A tyrosine lies on a strand of the Impact N-terminal domain-containing protein from Spiroplasma, offering a binder both a ring to lean on and a hydroxyl to hydrogen-bond with. The rest of the site combines lysine-bearing strands and loops with a helix that displays glutamates beside hydrophobic side chains. The binder is a nanobody.

The target sequence, which may be one domain of the protein: MIFLKILTDNKVFKEELTIKKSKFITYIAKIKCKSELEEFIKISTDKNATHNCYAFRYGDEKLTYGYNNDGEPNGTAGEPLLKLIEINELTNIIIFVKRYYGGIKLGTGGLQKAYSSVAIDLLKEVNLKKLEFLNLIEIEFKISDVKSIGLFLKNISKEIKYNYVDDKVFAKFKVDNIEKLEPIKNKINIIKKEQGYY

The starting nanobody: QVQLQESGGGLVQAGGSLRLSCAASGFTLSHYFTGWYRQAPGKEREFVAAILDETMIYYADSVKGRFTISRDNAKNTVYLQMNSLKPEDTAVYYCAALSPTPSSEPLYWGQGTQVTVSS

The two are predicted to dock like this:
Amino acid sequence: MIFLKILTDNKVFKEELTIKKSKFITYIAKIKCKSELEEFIKISTDKNATHNCYAFRYGDEKLTYGYNNDGEPNGTAGEPLLKLIEINELTNIIIFVKRYYGGIKLGTGGLQKAYSSVAIDLLKEVNLKKLEFLNLIEIEFKISDVKSIGLFLKNISKEIKYNYVDDKVFAKFKVDNIEKLEPIKNKINIIKKEQGYY
Amino acid sequence: QVQLQESGGGLVQAGGSLRLSCAASGFTLSHYFTGWYRQAPGKEREFVAAILDETMIYYADSVKGRFTISRDNAKNTVYLQMNSLKPEDTAVYYCAALSPTPSSEPLYWGQGTQVTVSS
């Protein structure tokens, strides 16, 4: 059993703080795989920033994670950000922090505090849900059955997407146990079934 | 409710300039990467540029240095200034609101605006 949380929003959460004349811009965003991670890093890296630091974690049963201090001292930037991801039980997330140096050194403890405090405050604003192992199901049935099947599906799934083509209805939904479809199995064709974390 | 509406396309001579606009309704642009894709006849749709804020702007290599993306938050509008246009830039240009990155499936698409660059 895995116990992980994911962002529910697709927006990019952003906060900016100035500490000892250094400007820190923190971004928190959903990323789910290597290609999304690499693209987010590429887009977010600013050559004019003194440091482009980040931490990430994605996956479910197999977790992929990492960080980058981008020249900040070890333990002061990416590592604290990754610890925040771990402590908060998060996956499918990147925390990216740009620093524009303002001419006043913060020291190792001051840097660690600055990177951590900005990210901690922003994490209070995110919306999370528990990562669940579910079946993504698509079924096909006759339009004459749409009322009865529709009422049944509302009892077993929170969100159902319908598509109507001629005299057929297609419904896509998530359910924890495919055996819940047994009562309507003689009225439906299962077109697609995928298991995964959602 | 959510709508992206492009404007500013047209016919232009090679070396000329155009400014595309994309007005959004039903959501706030500054919370999402927003940008432009283009599709030339017989080709796949390709990424052009995206912006989240002034420090998070990204261009495809083929347009870097010639195109500039910008945004007006008060008007909830993103712009693409296209300079030094080439016949190869001829395409339908689509505005898009993106999930956190351009490699993700876009959340919303505009209907597109035609840009034609004559030699």

Every structure here is a prediction, and each outcome is computed from the modelled interface rather than measured. Numbering runs sequentially along each chain and follows no antibody scheme.

At the start, the nanobody's CDR2 gathers around that tyrosine, target Tyr27, with Leu52, Asp53, Thr55 and Met56. CDR1 lies along the target loop from Asn10 to Val12, and CDR3 reaches the helix at target Glu36 and Glu39. Each design is compared with the baseline, the best sequence up to that point.

Changing Phe33 to Tyr in CDR1 is predicted to be strongly deleterious. The phenylalanine sits against a hydrophobic patch made of target Val12, Phe40 and Ile43. With tyrosine, the nanobody cannot be placed reliably on the target, so there are no new contacts to read. The added hydroxyl may have neither room nor a polar partner there, but that is an inference from the old pose. Phe33 stays.

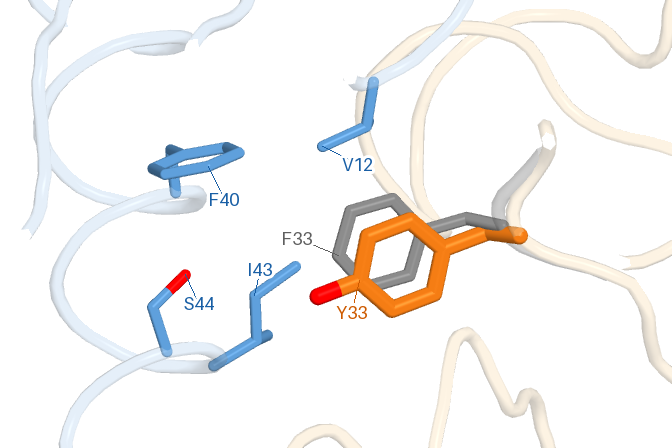
Phe33 to Tyr, with the old side chain in gray, the new one in orange, and target Val12, Phe40, Ile43 and Ser44 in blue. These views use one predicted model apiece and draw its polar contacts as dashes; some don't hold up in repeat predictions, and the text doesn't count them.

Tyr58 to Thr, in CDR2, is predicted to be strongly beneficial. The tyrosine rests on Lys42 and Ile43 of the target helix, whereas threonine touches only Ile43. A short, branched side chain may let the loop settle against the helix more comfortably than a bulky ring does. This design becomes the baseline.

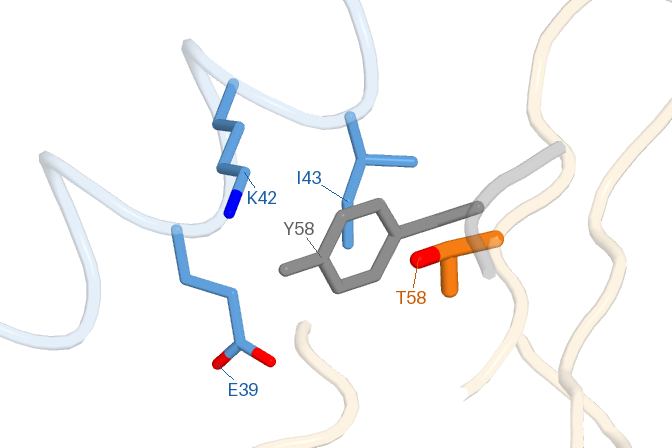
Tyr58 to Thr, beside target Glu39, Lys42 and Ile43.

In CDR3, Thr101 to Glu is predicted to be strongly deleterious. In the baseline, the threonine hydrogen-bonds to target Glu39 and lies against both that residue and Phe40. Glutamate gives this up and brings its negative charge close to target Glu36, while the binder's Ser103 loses its hydrogen bonds to Glu39. Repulsion from the acidic face of the helix plausibly contributes, and the change is dropped.

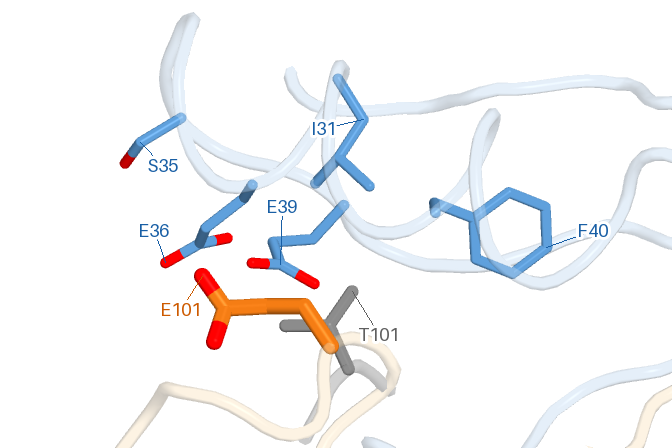
Thr101 to Glu, with target Ile31, Ser35, Glu36, Glu39 and Phe40.

A design with Ser99 to Gly, also in CDR3, is predicted to be beneficial. Either residue only grazes target Asn10, so the contacts do not explain the gain. Glycine can adopt backbone angles that are awkward for other residues, which might help the loop fit. Gly99 joins Thr58 in the baseline.

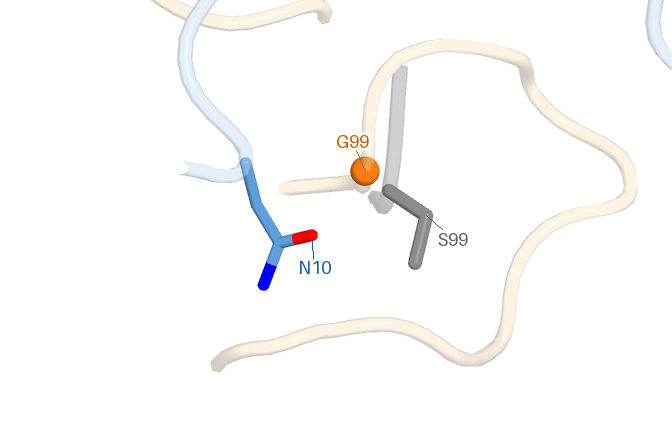
Ser99 to Gly, near target Asn10.

Back in CDR1, Tyr32 to His is predicted to be neutral. Histidine lies against target Asn10 and Lys11 just as tyrosine does, suggesting that either flat ring can cover this stretch of loop. The baseline keeps Tyr32.

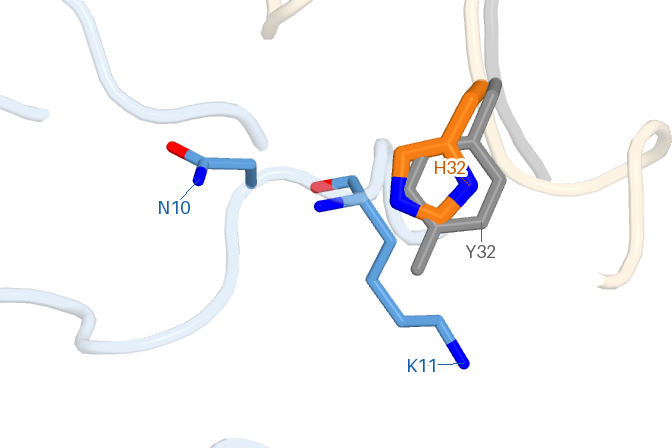
Tyr32 to His, alongside target Asn10 and Lys11.

Thr101 to Lys is predicted to be strongly deleterious. Lysine forms a salt bridge with target Glu36 and still touches Glu39, but the threonine's hydrogen bond and its contact with target Phe40 are gone. The binder's Pro100 also comes away from target Lys30. Since both charges fare badly at this CDR3 position, the trouble may be fitting any long, charged side chain here. The change is not kept.

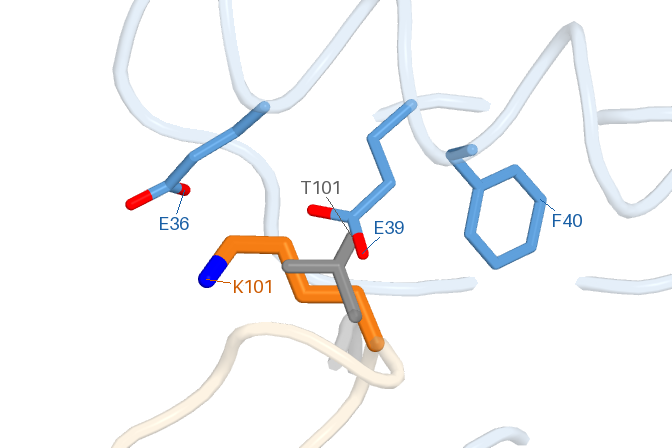
Thr101 to Lys, with target Glu36, Glu39 and Phe40.

Further along CDR3, Ser103 to Lys is predicted to be neutral. Serine hydrogen-bonds to target Glu39 through both backbone and side chain. Lysine keeps the backbone bond and rests against the glutamate without forming a salt bridge. The serine hydroxyl therefore seems replaceable, but with nothing gained, Ser103 remains.

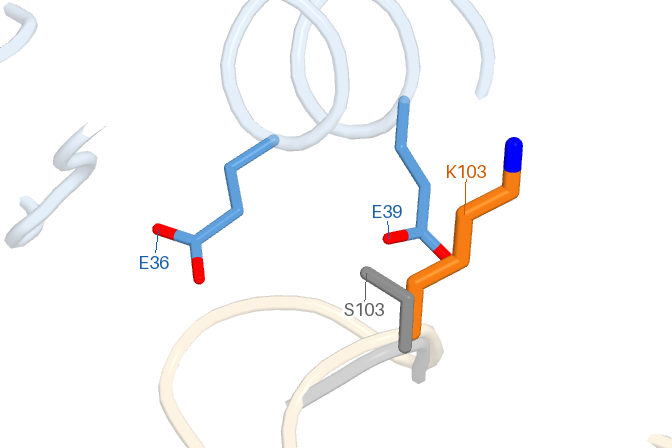
Ser103 to Lys, next to target Glu36 and Glu39.

At the neighbouring position, Ser104 to Arg is predicted to be neutral. Serine scarcely reaches target Glu36, whereas arginine makes a salt bridge with it and a hydrogen bond to target Asn10. However, its positive charge also approaches target Lys30 and Lys32, and the binder's Met56 loses contact with target Ile43. The gains and costs may simply cancel, and the baseline is unchanged.

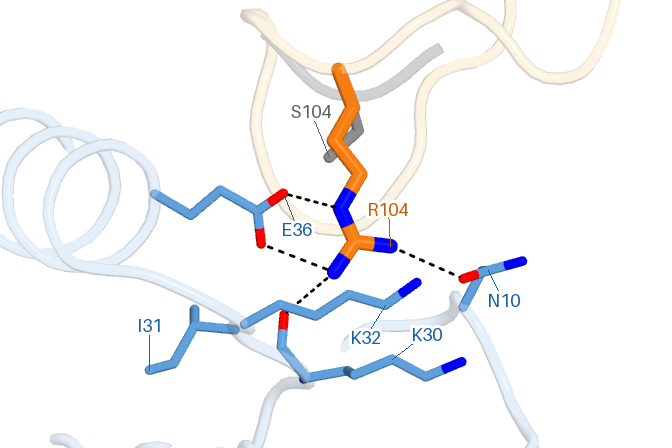
Ser104 to Arg, among target Asn10, Lys30, Ile31, Lys32 and Glu36.

Changing Thr101 to Val is predicted to be beneficial. Valine has nearly the shape of threonine, with a methyl in place of the hydroxyl. It sits against target Glu36 and Glu39, giving up the hydrogen bond to Glu39 and the contact with Phe40, and the binder's Pro102 no longer touches Glu39. Set beside glutamate and lysine, this suggests that a compact, uncharged shape matters more here than polar pairing, perhaps because it suits the aliphatic stems of the target glutamates. Val101 enters the baseline.

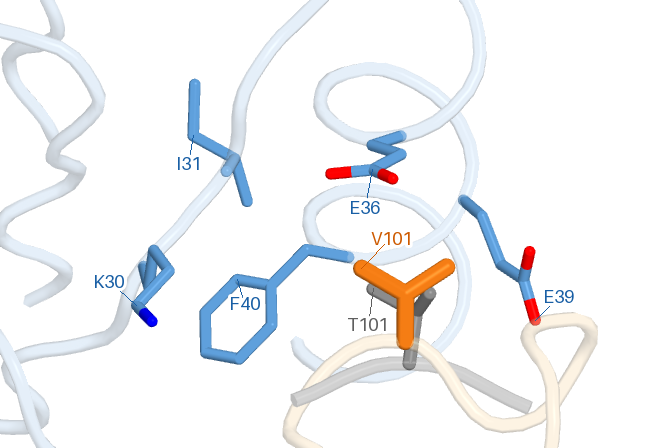
Thr101 to Val, with target Lys30, Ile31, Glu36, Glu39 and Phe40.

In CDR2, Asp53 to Tyr is predicted to be deleterious. Aspartate makes a salt bridge with target Lys14 and a hydrogen bond to Tyr27. The new ring touches these residues and target Val12, and hydrogen-bonds to the Val12 backbone, but reproduces neither polar link. Nearby, binder Leu52 leaves Tyr27, and binder Thr55 loses its hydrogen bond to Tyr27 and its backbone bond to target Lys98. New contacts elsewhere, including a hydrogen bond from binder Tyr32 to target Asp9, apparently do not make up for the disturbed network. Asp53 is retained.

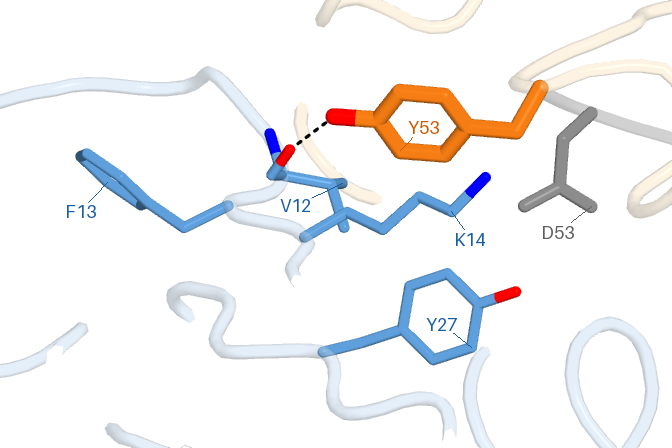
Asp53 to Tyr, beside target Val12, Phe13, Lys14 and Tyr27.

The CDR1 change Phe33 to Leu is predicted to be neutral. In this baseline, phenylalanine touches target Val12 and Ile43, and leucine reaches only Ile43. Meanwhile, binder Asp53, Val101 and Pro102 pick up packing against target Lys14, Phe40 and Glu39, respectively. Taken with the tyrosine design, the position seems to need a nonpolar side chain, though not necessarily a ring. Phe33 stays in the baseline.

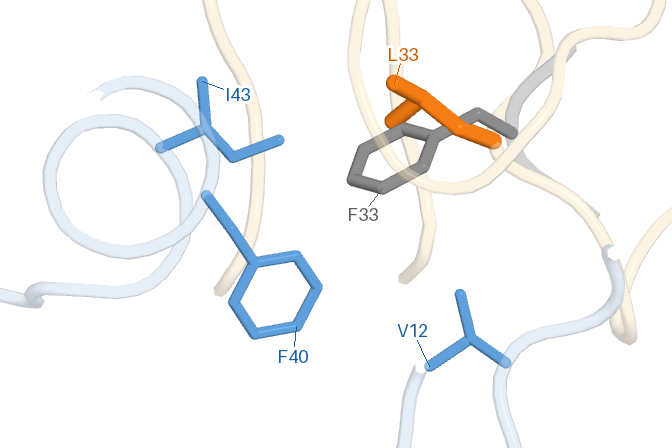
Phe33 to Leu, with target Val12, Phe40 and Ile43.

Pro102 to Asp, in CDR3, is predicted to be strongly deleterious. Proline now rests on target Ile43, while aspartate only brushes Glu39. Binder Thr58 also loses Ile43, although Val101 gains target Phe40. The likely costs are the loss of a nonpolar contact, a less constrained loop and a negative charge near an acidic surface. The proline is kept.

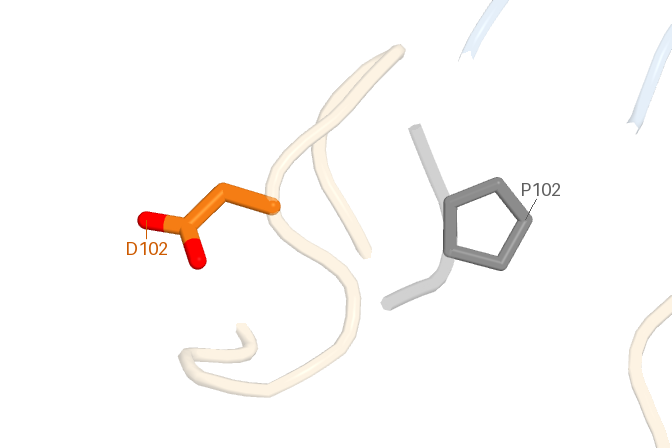
Pro102 to Asp, with the old binder overlaid on the new pose and no target residue near enough to be drawn.

A design carrying Met56 to Leu in CDR2 is predicted to be strongly deleterious. Methionine spans strand and helix, touching target Tyr27, Phe40, Ile43 and Ser44. Leucine keeps all of these except Phe40, and binder Val101 and Pro102 gain target Phe40 and Glu39. The slender, flexible methionine probably reaches into a recess that branched leucine cannot fill, so hydrophobicity alone seems insufficient. Met56 remains.

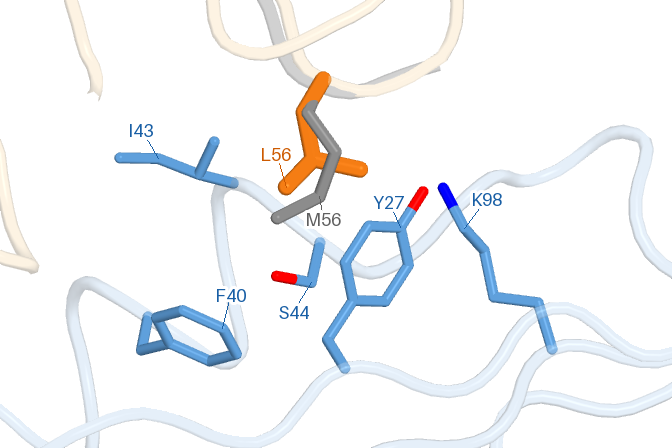
Met56 to Leu, among target Tyr27, Phe40, Ile43, Ser44 and Lys98.

Next door, Thr55 to Glu is predicted to be strongly deleterious. The threonine side chain hydrogen-bonds to target Tyr27 and Lys98. Glutamate preserves the separate backbone bond to Lys98 but trades the side-chain bonds for a salt bridge with target Lys14, which is already paired with binder Asp53. A short, well-placed hydroxyl appears to be worth more than an extra charge, and the change is discarded.

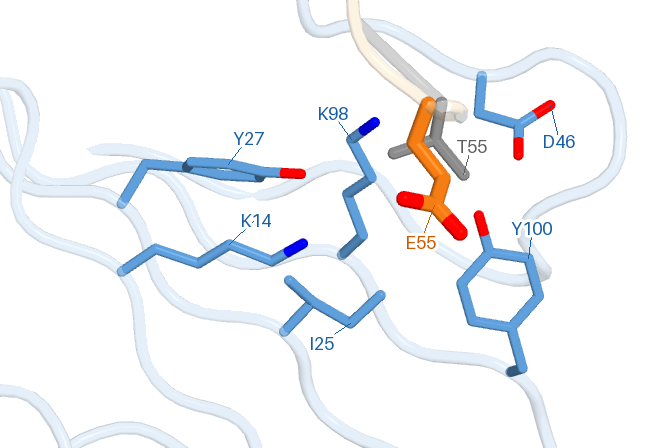
Thr55 to Glu, with target residues including Lys14, Tyr27, Asp46 and Lys98.

Changing Met56 to Trp is predicted to be strongly deleterious. Where methionine fits between target Tyr27 and the helix, tryptophan yields no trustworthy arrangement of the complex, so its contacts are unknown. The rigid indole may be too large, which would agree with the leucine design in pointing to a space that is selective about shape. The baseline keeps methionine.

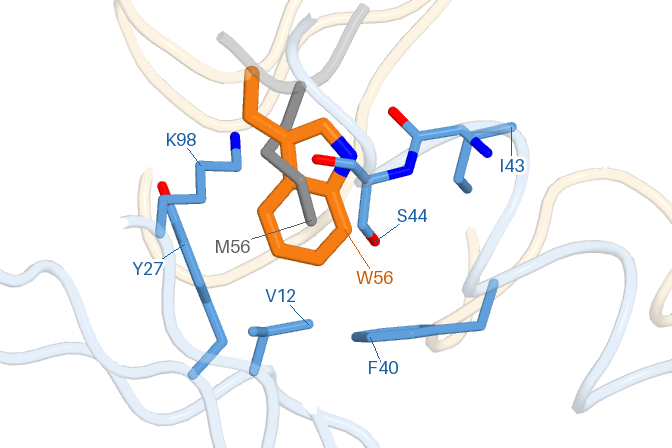
Met56 to Trp, with target Val12, Tyr27, Phe40, Ile43, Ser44 and Lys98.

In CDR3, Pro102 to Trp is predicted to be deleterious. Tryptophan keeps the contact with target Ile43 and adds a backbone hydrogen bond to Glu39, but binder Met56 loses target Phe40 and binder Thr58 loses Ile43. Its bulk may nudge CDR2 away from the helix. Retaining a nonpolar contact could be why it costs less than aspartate, but Pro102 stays.

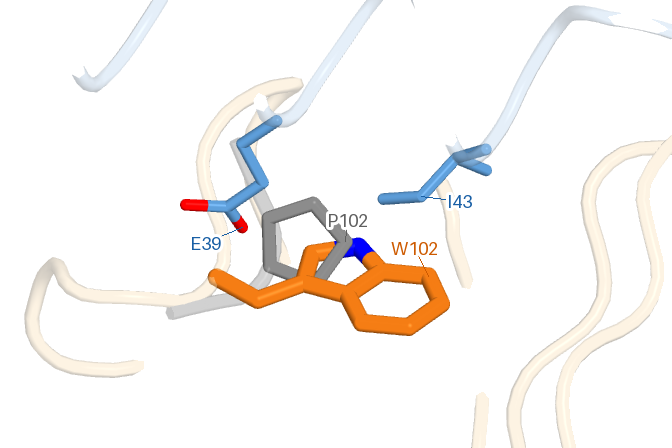
Pro102 to Trp, near target Glu39 and Ile43.

Thr58 to Tyr, which restores the starting CDR2 residue, is predicted to be strongly deleterious. Both side chains touch target Ile43, and binder Val101 and Pro102 even gain contacts with the helix, so the contacts do not account for the penalty. The preference for threonine nevertheless holds with Gly99 and Val101 in place, and Thr58 is kept.

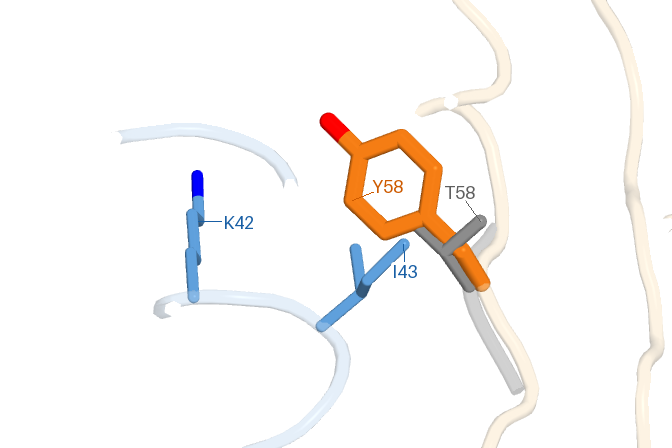
Thr58 to Tyr, beside target Lys42 and Ile43.

The best design combines Tyr58 to Thr, Ser99 to Gly and Thr101 to Val. Together these changes are predicted to be strongly beneficial relative to the start, and the interface is modelled with confidence.

Its sequence: QVQLQESGGGLVQAGGSLRLSCAASGFTLSHYFTGWYRQAPGKEREFVAAILDETMITYADSVKGRFTISRDNAKNTVYLQMNSLKPEDTAVYYCAALGPVPSSEPLYWGQGTQVTVSS

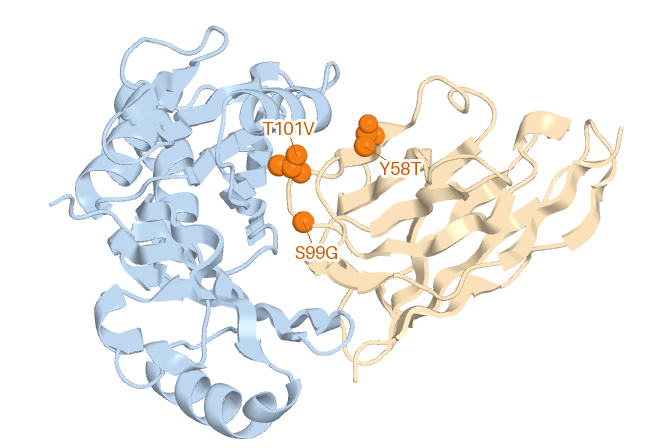
The final complex, with the target in pale blue, the binder in pale orange, and the changed side chains at positions 58, 99 and 101 as orange spheres.

For this target, the predictions favor a CDR2 that pairs precise polar contacts with well-shaped packing. That means an acid at 53 for target Lys14 and Tyr27, a short hydroxyl at 55 for target Tyr27 and Lys98, methionine at 56 to bridge strand and helix, and threonine in preference to tyrosine at 58. In CDR1, where His31 pairs backbone to backbone with target Val12, they favor nonpolar phenylalanine or leucine at 33. In CDR3, they favor glycine at 99, compact valine at 101 and proline at 102 against target Ile43. Binder positions 32, 103 and 104 each tolerate the one alternative tried.

The predictions argue against tyrosine at 33 or 53, leucine or tryptophan at 56, long charged side chains at 101, and acid or bulk at 102. New salt bridges from binder positions 55, 101 and 104 bring no predicted benefit, so despite the many charges on this surface, the favored side chains are those that fit closely and leave the hydrogen bonds around target Tyr27 intact.